A binder for this site must solve two chemical problems at once. The target exposes aromatic side chains that need covering, yet among them lie arginines, aspartates and backbone groups that give up water only at a cost unless they find polar partners. The target is a DUF3024 domain-containing protein from Actinomycetes, possibly a single domain of it.

Target sequence: MKLANHEDIVQAIHDCREVVVEWRSQDDGGTIQRRRCAPMDYALSRRFHDQAPRYHFFDFESDSGWNHPLSLLSSQIERVEVLESTFDPAMFVTWDTRRSPWVLPRSTWGDHN

Starting minibinder, 85 residues: QEYLEALENLDEDDKEIFEEFVDKVSEEFLAIDVSDEELASLTKDAFSQYLLAHPAGGDGKDSEFSKEWRKALNEIIKYFIKKRQ

Predicted complex (target, then binder):
């Protein structure tokens, strides 16, 4: 199910705008997490097999410092706030993006999309 | 091959994710001349990028991995450390 501001998130992907994501974690009784992220897509996950589309993000604030991919059901998301600040996709997208099954357009990401 | 046993504990879709990842990086990672610690870090970073690309992020505090996923990744790292030239 799409969030009420889905189209703002789609535009944020195109415009390379950072977002703040607030969500209920599945691993600790549903405490609210709040992280600065890059929005990546709205699509099925290869990890979760329930055929429910998820919002995918790159979490800049990962506690581990390396485990950045985040894939959330809309029911887990309290809020996605689009920021004025931007990200450079080249900082973390280092592969030929045509090999990814990403659904949402990102022609502005250049050679990495 | 201890990582193959860890993969067998996963459901078929998850096993496929790990097998594809290993197939993608093995030639490079078995040949790379870095420390064991650096290889572990590179493997984690490469896996993170793989999960972005196919998308398969977690839904917990730090993109939480299940116990089986953590074991599978750790066994793959051990495999690369042990087998590289």
């Amino acid at each position: 199910m799409k969030l009420a501001n889905h189209e703002d998130i789609v535009q944020a992907i195109h415009d390379c705008r950072e977002v703040v994501v607030e969500w209920r974690s599945q691993d600790d009784g549903g405490t609210i997490q709040r992280r600065r992220c890059a929005p990546m897509d709205y699509a099925l996950s290869r990890r979760f097999h329930d055929q429910a589309p998820r919002y995918h993000f790159f979490d800049f604030e990962s506690d581990s410092g390396w485990n950045h991919p985040l894939s959330l059901l809309s029911s887990q998301i309290e809020r996605v706030e689009v920021l004025e600040s931007t990200f450079d996709p080249a900082m973390f997208v280092t592969w030929d993006t045509r090999r990814s099954p990403w659904v949402l357009p990102r022609s502005t990401w250049g050679d990495h999309n | 091959q201890e990582y193959l046993e860890a993969l067998e504990n996963l459901d078929e879709d998850d096993k496929e994710i790990f097998e594809e990842f290993v197939d993608k990086v093995s030639e490079e990672f078995l040949a790379i001349d870095v420390s064991d610690e650096e290889l572990a870090s590179l493997t984690k970073d490469a896996f993170s990028q793989y999960l972005l690309a196919h998308p398969a992020g977690g839904d917990g505090k730090d993109s939480e991995f299940s116990k089986e996923w953590r074991k599978a990744l750790n066994e793959i790292i051990k495999y690369f450390i042990k087998k590289r030239q």

All structures and outcomes here are computed, and none has been tested by experiment. Each variant is made from the running best and compared with it. Substitutions are always in the binder, and target residues are identified as such.

Asp13Asn alters a residue in the binder's second helix that hydrogen-bonds to and rests against target His49. This substitution is predicted to favor binding. Asn13 stays against His49 and bonds to the backbone of target Arg46, perhaps because an amide can donate a hydrogen bond where a carboxylate cannot. The variant becomes the running best.

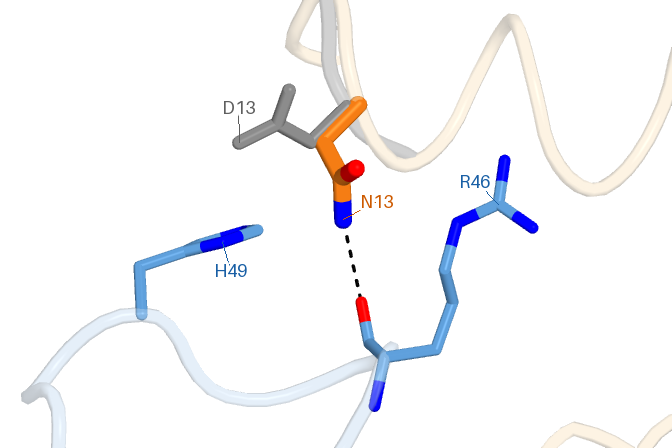
Asp13Asn near target Arg46 and His49, with the old side chain in gray, the new one in orange and target residues in blue. Throughout, dashed lines are the polar contacts of just the one model drawn; a bond that most other predictions lack is treated as absent in the text.

Asp59Glu is paired with Ser66Phe. Asp59, in the binder's loop, contacts target Trp23, Gln26, Phe48 and Gln76, while Ser66 has no steady partner. Predicted binding is impaired. Phe66 reaches target Trp66 and Asn67, but Glu59 leaves Trp23 and Phe48 and approaches target Asp27. Repulsion between these acids may outweigh the added packing.

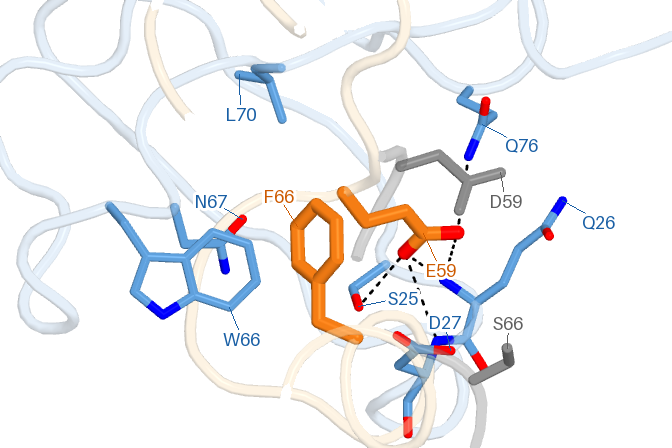
Asp59Glu and Ser66Phe with target Gln26, Asp27, Trp66, Asn67 and Gln76.

Ala53Lys comes with Gly58Phe. Ala53, in the third helix, lies against target Trp95 and bonds through its backbone to target Ser100; Gly58 pairs with the backbone of target Ser71. Against the running best, the variant is expected to lose on binding. The binder docks differently, and neither new residue keeps a steady contact, suggesting that the original arrangement does not readily accept this pair.

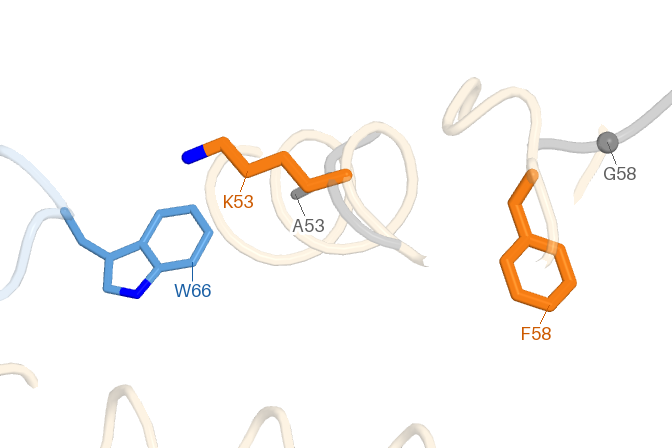
Ala53Lys and Gly58Phe with target Trp66.

The next variant combines Ala53Lys and Gly58Phe with Pro55Asn. Pro55 pairs with the backbone of target Arg46 and touches target His56. If all three are made, binding is predicted to be far poorer. The binder again shifts, and none of the three holds the target. With the whole interface rearranged, little can be inferred about asparagine itself.

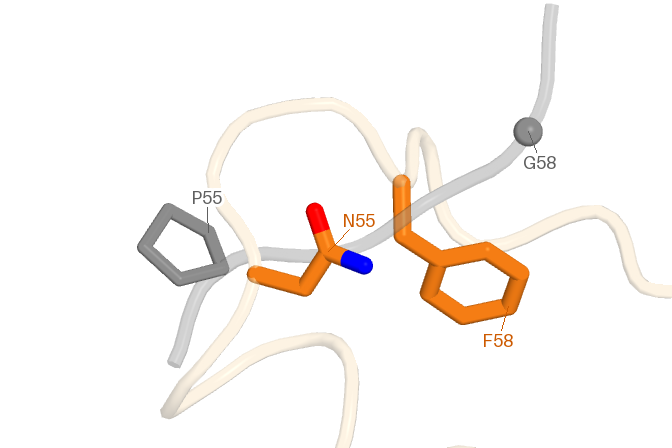
Pro55Asn and Gly58Phe in the binder.

Glu20Asp, Leu51Trp and Pro55Asp change a salt bridge partner of target Arg46, a leucine lying on target Pro69, and the proline beside target His56. Together they strongly disfavor binding in the model. The shorter Asp20 loses the bridge, Trp51 only grazes target Arg47, and Asp55 sits near the like charge of target Asp41. Any of these could contribute.

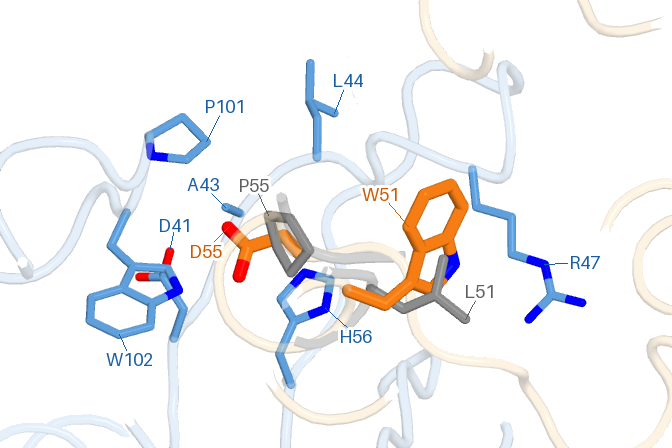
Pro55Asp and Leu51Trp with target Asp41, Arg47 and His56.

Tyr50His and Gly58Leu replace a tyrosine that brushes target Arg46 and Trp95 and the glycine paired with target Ser71. The variant's computed binding is impaired. His50 remains marginal, and Leu58 keeps the backbone pairing while touching target Arg47 and Trp66. However, binder Asp59 loses target Gln26, so a side chain at 58 may distort the loop.

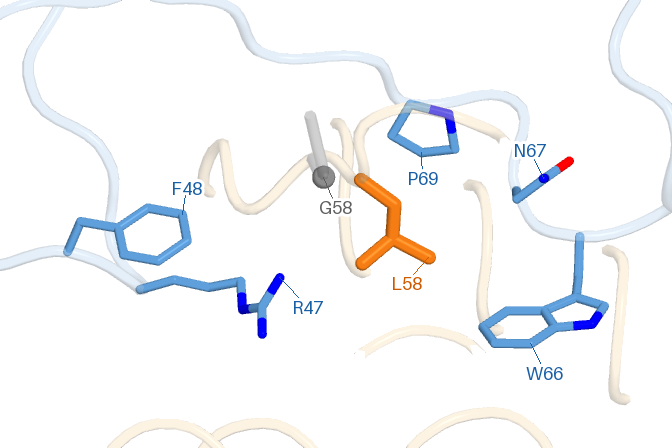
Gly58Leu with target Arg47, Trp66 and Pro69.

Leu51Tyr and Lys61Tyr alter the contact with target Pro69 and a lysine that forms a salt bridge to target Asp28 and backbone bonds to target Ser25, Asp27 and Arg35. The pair is predicted to lose heavily to the running best. No reliable complex emerges, so crowding at 51 and loss of charge at 61 remain only possibilities.

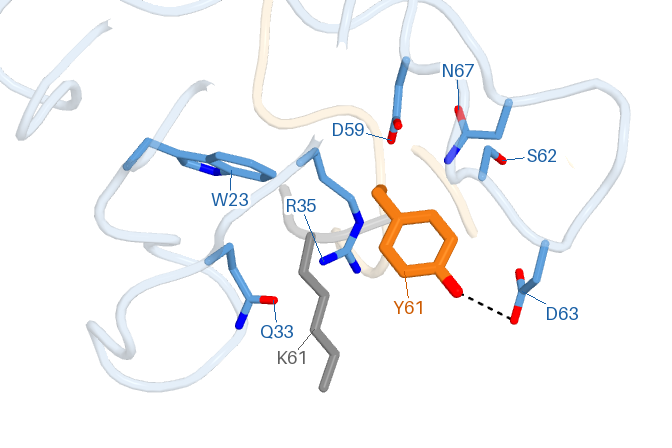
Lys61Tyr with target Trp23, Gln33 and Arg35.

Glu64Lys reverses the charge of a loop residue that only skims target Asp27, Arg47 and Asn67. With this change, binding is expected to be poorer. Lys64 is equally peripheral, near target Trp66 and His68, while binder Ser48 loses its hold on Trp66. The local contacts do not explain the result.

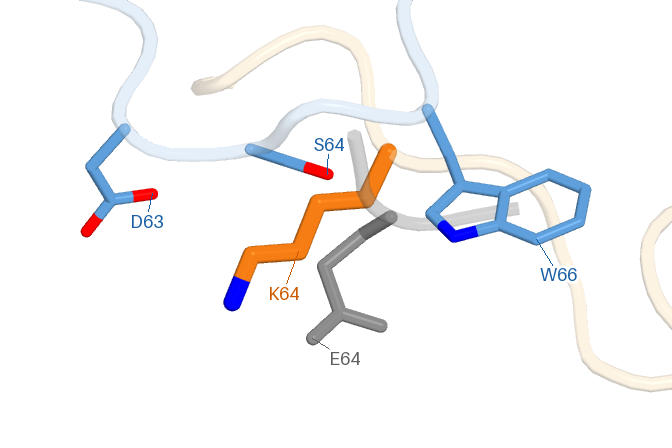
Glu64Lys with target Asp63, Ser64 and Trp66.

Glu20Arg and Ala46Pro change the salt bridge partner of target Arg46 and a helical alanine at the edge of target Trp95. The substitutions are predicted to disfavor binding strongly, and the model cannot place the binder with confidence. Arginine would face a like charge, and proline, lacking a backbone NH, could disrupt the third helix.

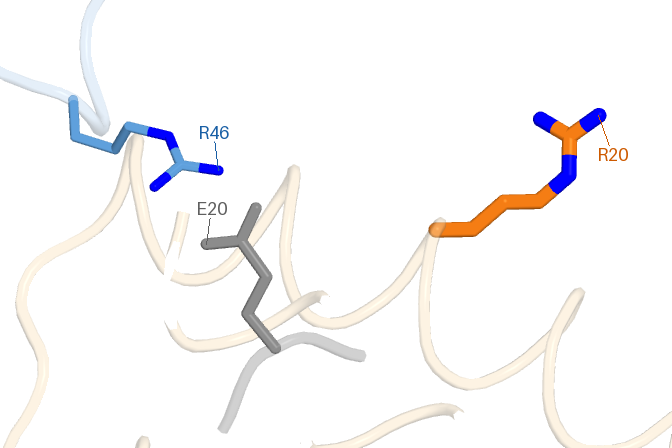
Glu20Arg with target Arg46.

Gly58Phe is now made alone, at the glycine paired with target Ser71. Predicted binding is greatly impaired, with no dependable docking. Since every variant with a side chain here has fared worse, the loop probably needs glycine's small size or its backbone freedom.

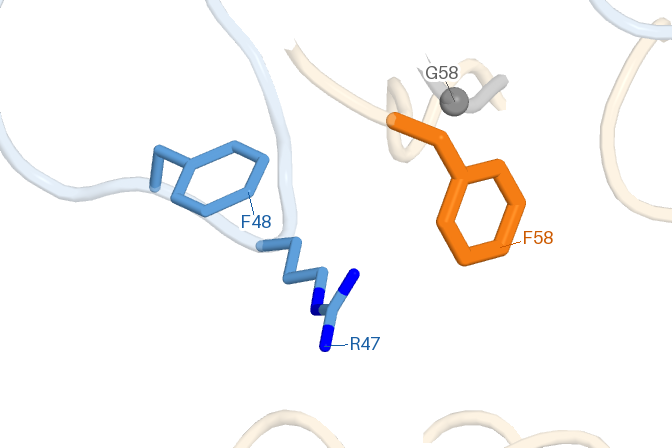
Gly58Phe with target Arg47 and Phe48.

Ala53Lys is also made alone, beside target Trp95 and Ser100. It is expected to lose on binding against the running best. Lys53 still lies on Trp95, but the backbone bond to Ser100 disappears. In this setting, the longer side chain may nudge the helix end out of position.

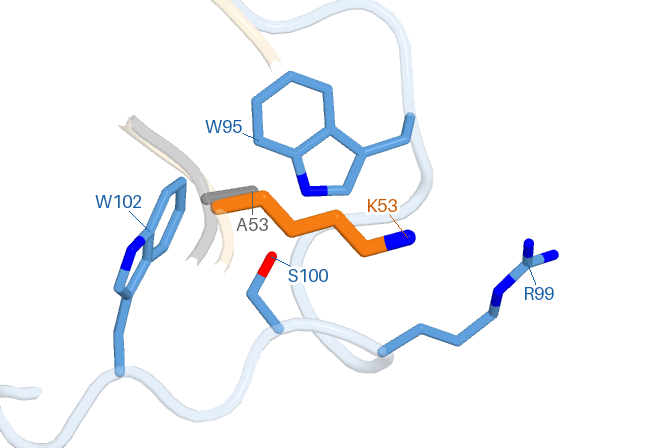
Ala53Lys with target Trp95, Arg99, Ser100 and Trp102.

Asp62Lys replaces an acid that sits against another acid, target Asp63. If it is made, binding is predicted to be much poorer. Lys62 lies on target Gln33 near target Arg35, exchanging one like-charge neighbor for another, and binder Asp59 loses backbone bonds to target Trp23 and Gln26. The loop appears to be disturbed.

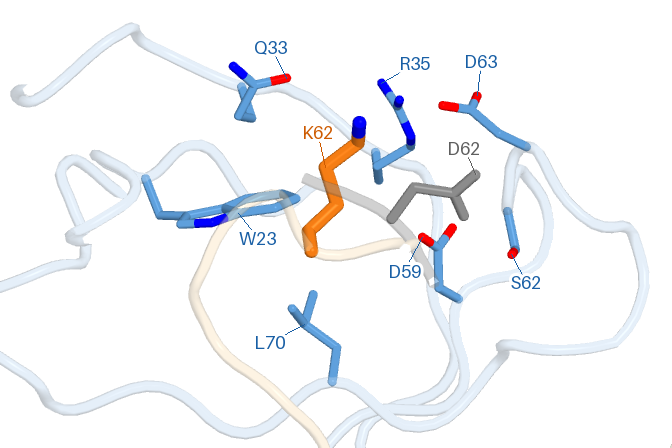
Asp62Lys with target Gln33, Arg35 and Asp63.

Ala53Asn, Ala56Tyr and Gly60Tyr enlarge three small residues, which lie on target Trp95, on target Arg47 and loosely near target Trp23, respectively. In the model, the combination strongly disfavors binding and yields no trustworthy complex. Two added rings may overfill the space around the loop, although no single substitution can be blamed.

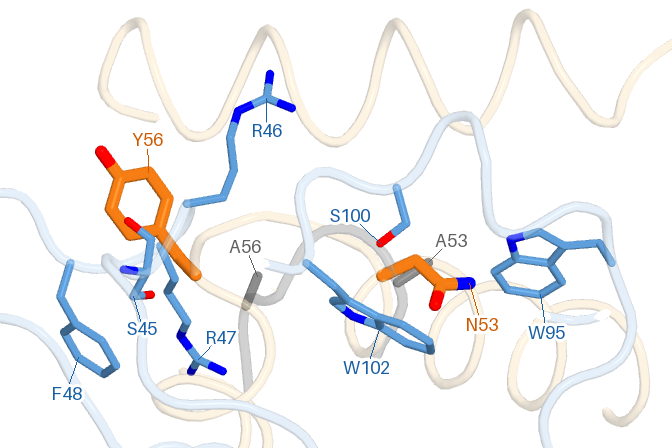
Ala53Asn and Ala56Tyr with target Arg47, Trp95 and Ser100.

Leu51Glu and Asp59Glu alter the leucine on target Pro69 and the aspartate bonded to target Trp23, Gln26 and Gln76. Computed binding is severely impaired, and the binder's position is uncertain. A carboxylate is a poor match for a proline ring, and Glu59 may again approach target Asp27.

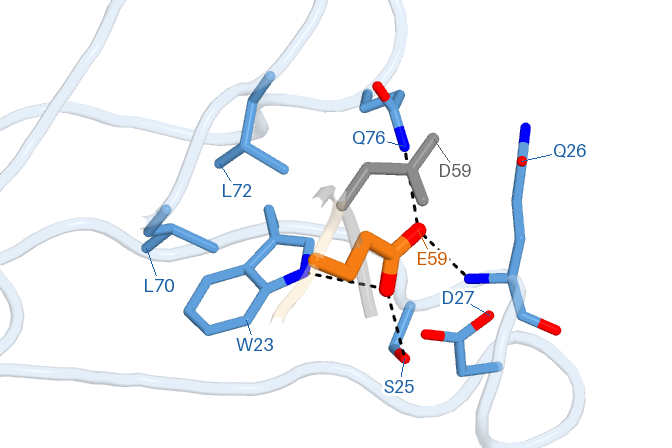
Asp59Glu with target Trp23, Gln26, Asp27 and Gln76.

Asp62Val removes the charge beside target Asp63. The variant is predicted to lose to the running best. Val62 touches target Asp28 and makes backbone bonds to target Ser25 and Asp27, while binder Asp59 loses its bond to target Trp23. Both replacements at 62 rearrange nearby contacts, suggesting that aspartate helps shape the loop despite its acidic neighbor.

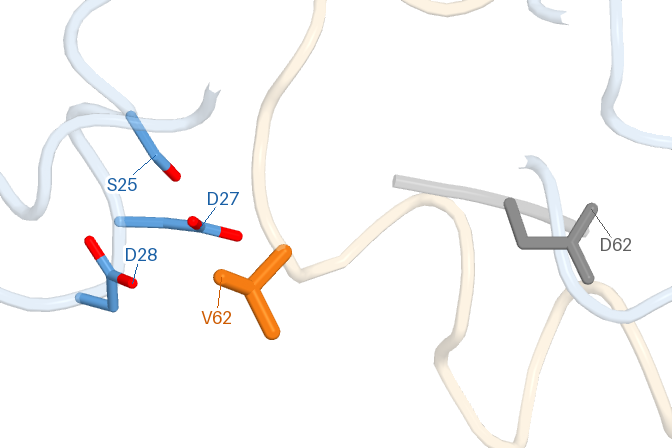
Asp62Val with target Ser25, Asp27 and Asp28.

Lys44Ser, Ala53Lys and Pro55Asn change residues resting on target Trp66, Trp95 and His56, respectively. If these are made together, binding is expected to be better. Ser44 bonds to the backbone of Trp66, and Lys53 keeps both Trp95 and the backbone bond to target Ser100. Asn55 retains proline's contacts and adds hydrogen bonds to target Asp41, Ser45 and Trp102, plausibly because its amide and freed backbone NH suit this polar patch. Lys53 alone was unfavorable, so the gain probably involves Ser44, Asn55 or the combination. All three are carried forward in the new running best.

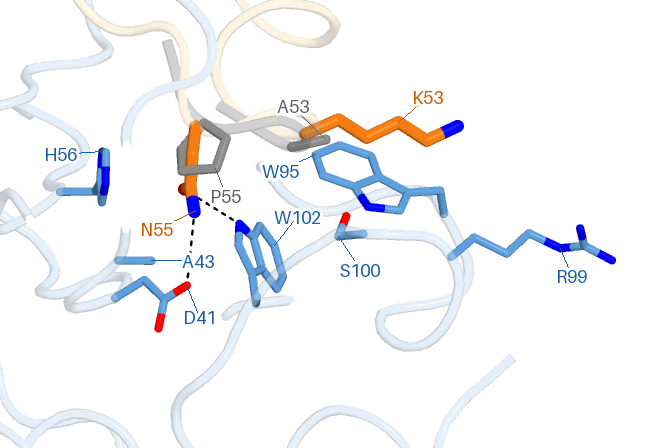
Pro55Asn and Ala53Lys with target Asp41, His56, Trp95, Ser100 and Trp102.

Leu52Ala and Lys61Glu alter a leucine nestled among target Met40, Phe58, Pro69, Phe92 and Trp95, and a lysine now bridged to target Asp27. The pair is predicted to disfavor binding strongly. The binder settles differently, with neither residue in steady contact. Alanine probably underfills the hydrophobic pocket, while glutamate would repel Asp27.

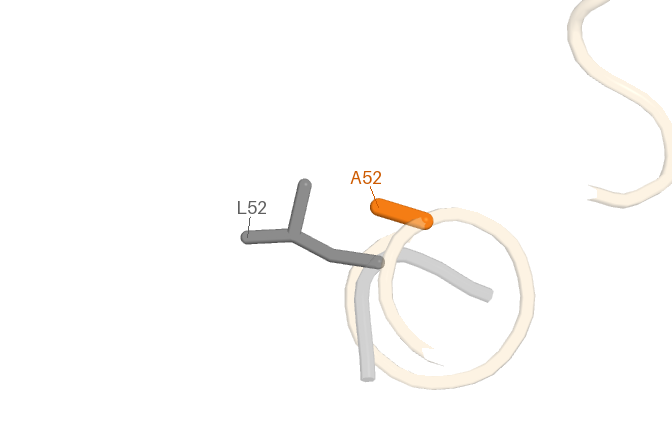
Leu52Ala in the binder.

Ala46Val and Lys53His change a residue now without a steady partner and the lysine on target Trp95. Predicted binding is improved. Val46 also has no steady contact, whereas His53 lies against target Trp95, Ser100 and Pro101, hydrogen-bonds to Ser100 and makes a backbone bond to target Trp102. A flat, polar ring seems suited to this mixed surface, though valine could contribute indirectly. Both substitutions enter the running best.

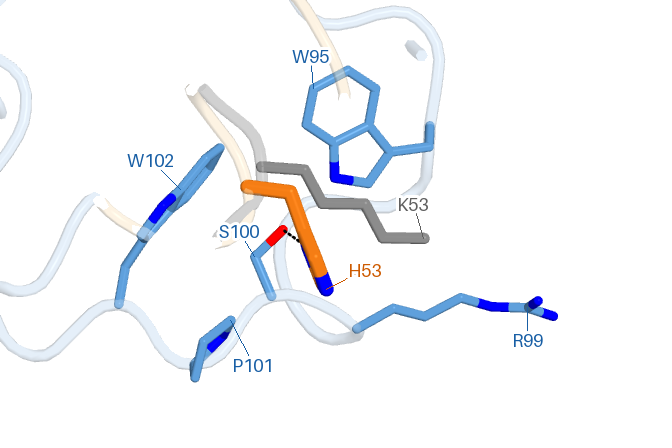
Lys53His with target Trp95, Ser100, Pro101 and Trp102.

Leu52Tyr and Leu73Met replace the leucine in the hydrophobic pocket and another that rests on target Trp66. Against the running best, the variant is expected to lose by a wide margin. No confident complex forms. Tyrosine may be too large and polar for the pocket, but methionine's share cannot be separated.

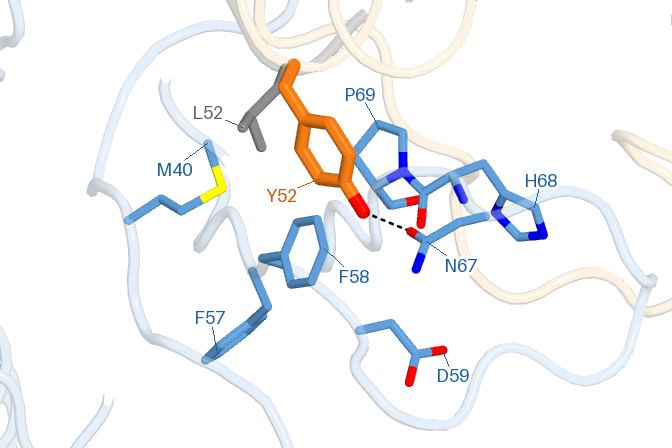
Leu52Tyr with target Met40, Phe58 and Pro69.

The best design overall carries Asp13Asn, Lys44Ser, Ala46Val, Ala53His and Pro55Asn. Its interface is modelled with confidence, and it is predicted to bind far better than the starting design.

Final sequence: QEYLEALENLDENDKEIFEEFVDKVSEEFLAIDVSDEELASLTSDVFSQYLLHHNAGGDGKDSEFSKEWRKALNEIIKYFIKKRQ

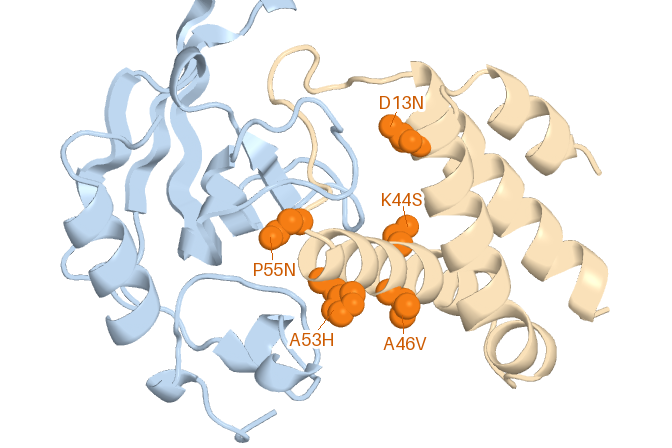
The final complex, with the target in pale blue, the binder in pale orange and side chains that differ from the start as orange spheres.

For this target, the predictions favor medium-sized aliphatic residues at binder positions 51 and 52, covering target Pro69 and the pocket lined by Met40, Phe58 and Phe92. Around that core they favor hydrogen-bonding side chains: histidine at 53 by target Trp95 and Ser100, asparagine at 55 by target Asp41, and asparagine at 13 by target His49. Binder Ser44, Phe47, Ser48, Trp69 and Leu73 cover target Trp66, while binder Asp14, Glu16 and Glu20 balance target Arg46 and Arg47. In the loop, the predictions favor glycine at 58 for backbone pairing with target Pro69 and Ser71, and retention of binder Asp59, Asp62 and Glu64.

Bulk at 58 and lysine at 62 or 64 are disfavored. On the weaker evidence of combined substitutions, so are large rings at 56 and 60, resizing or charging the two core leucines, proline within the third helix, and like charges facing target Asp27, Asp41 or Arg46.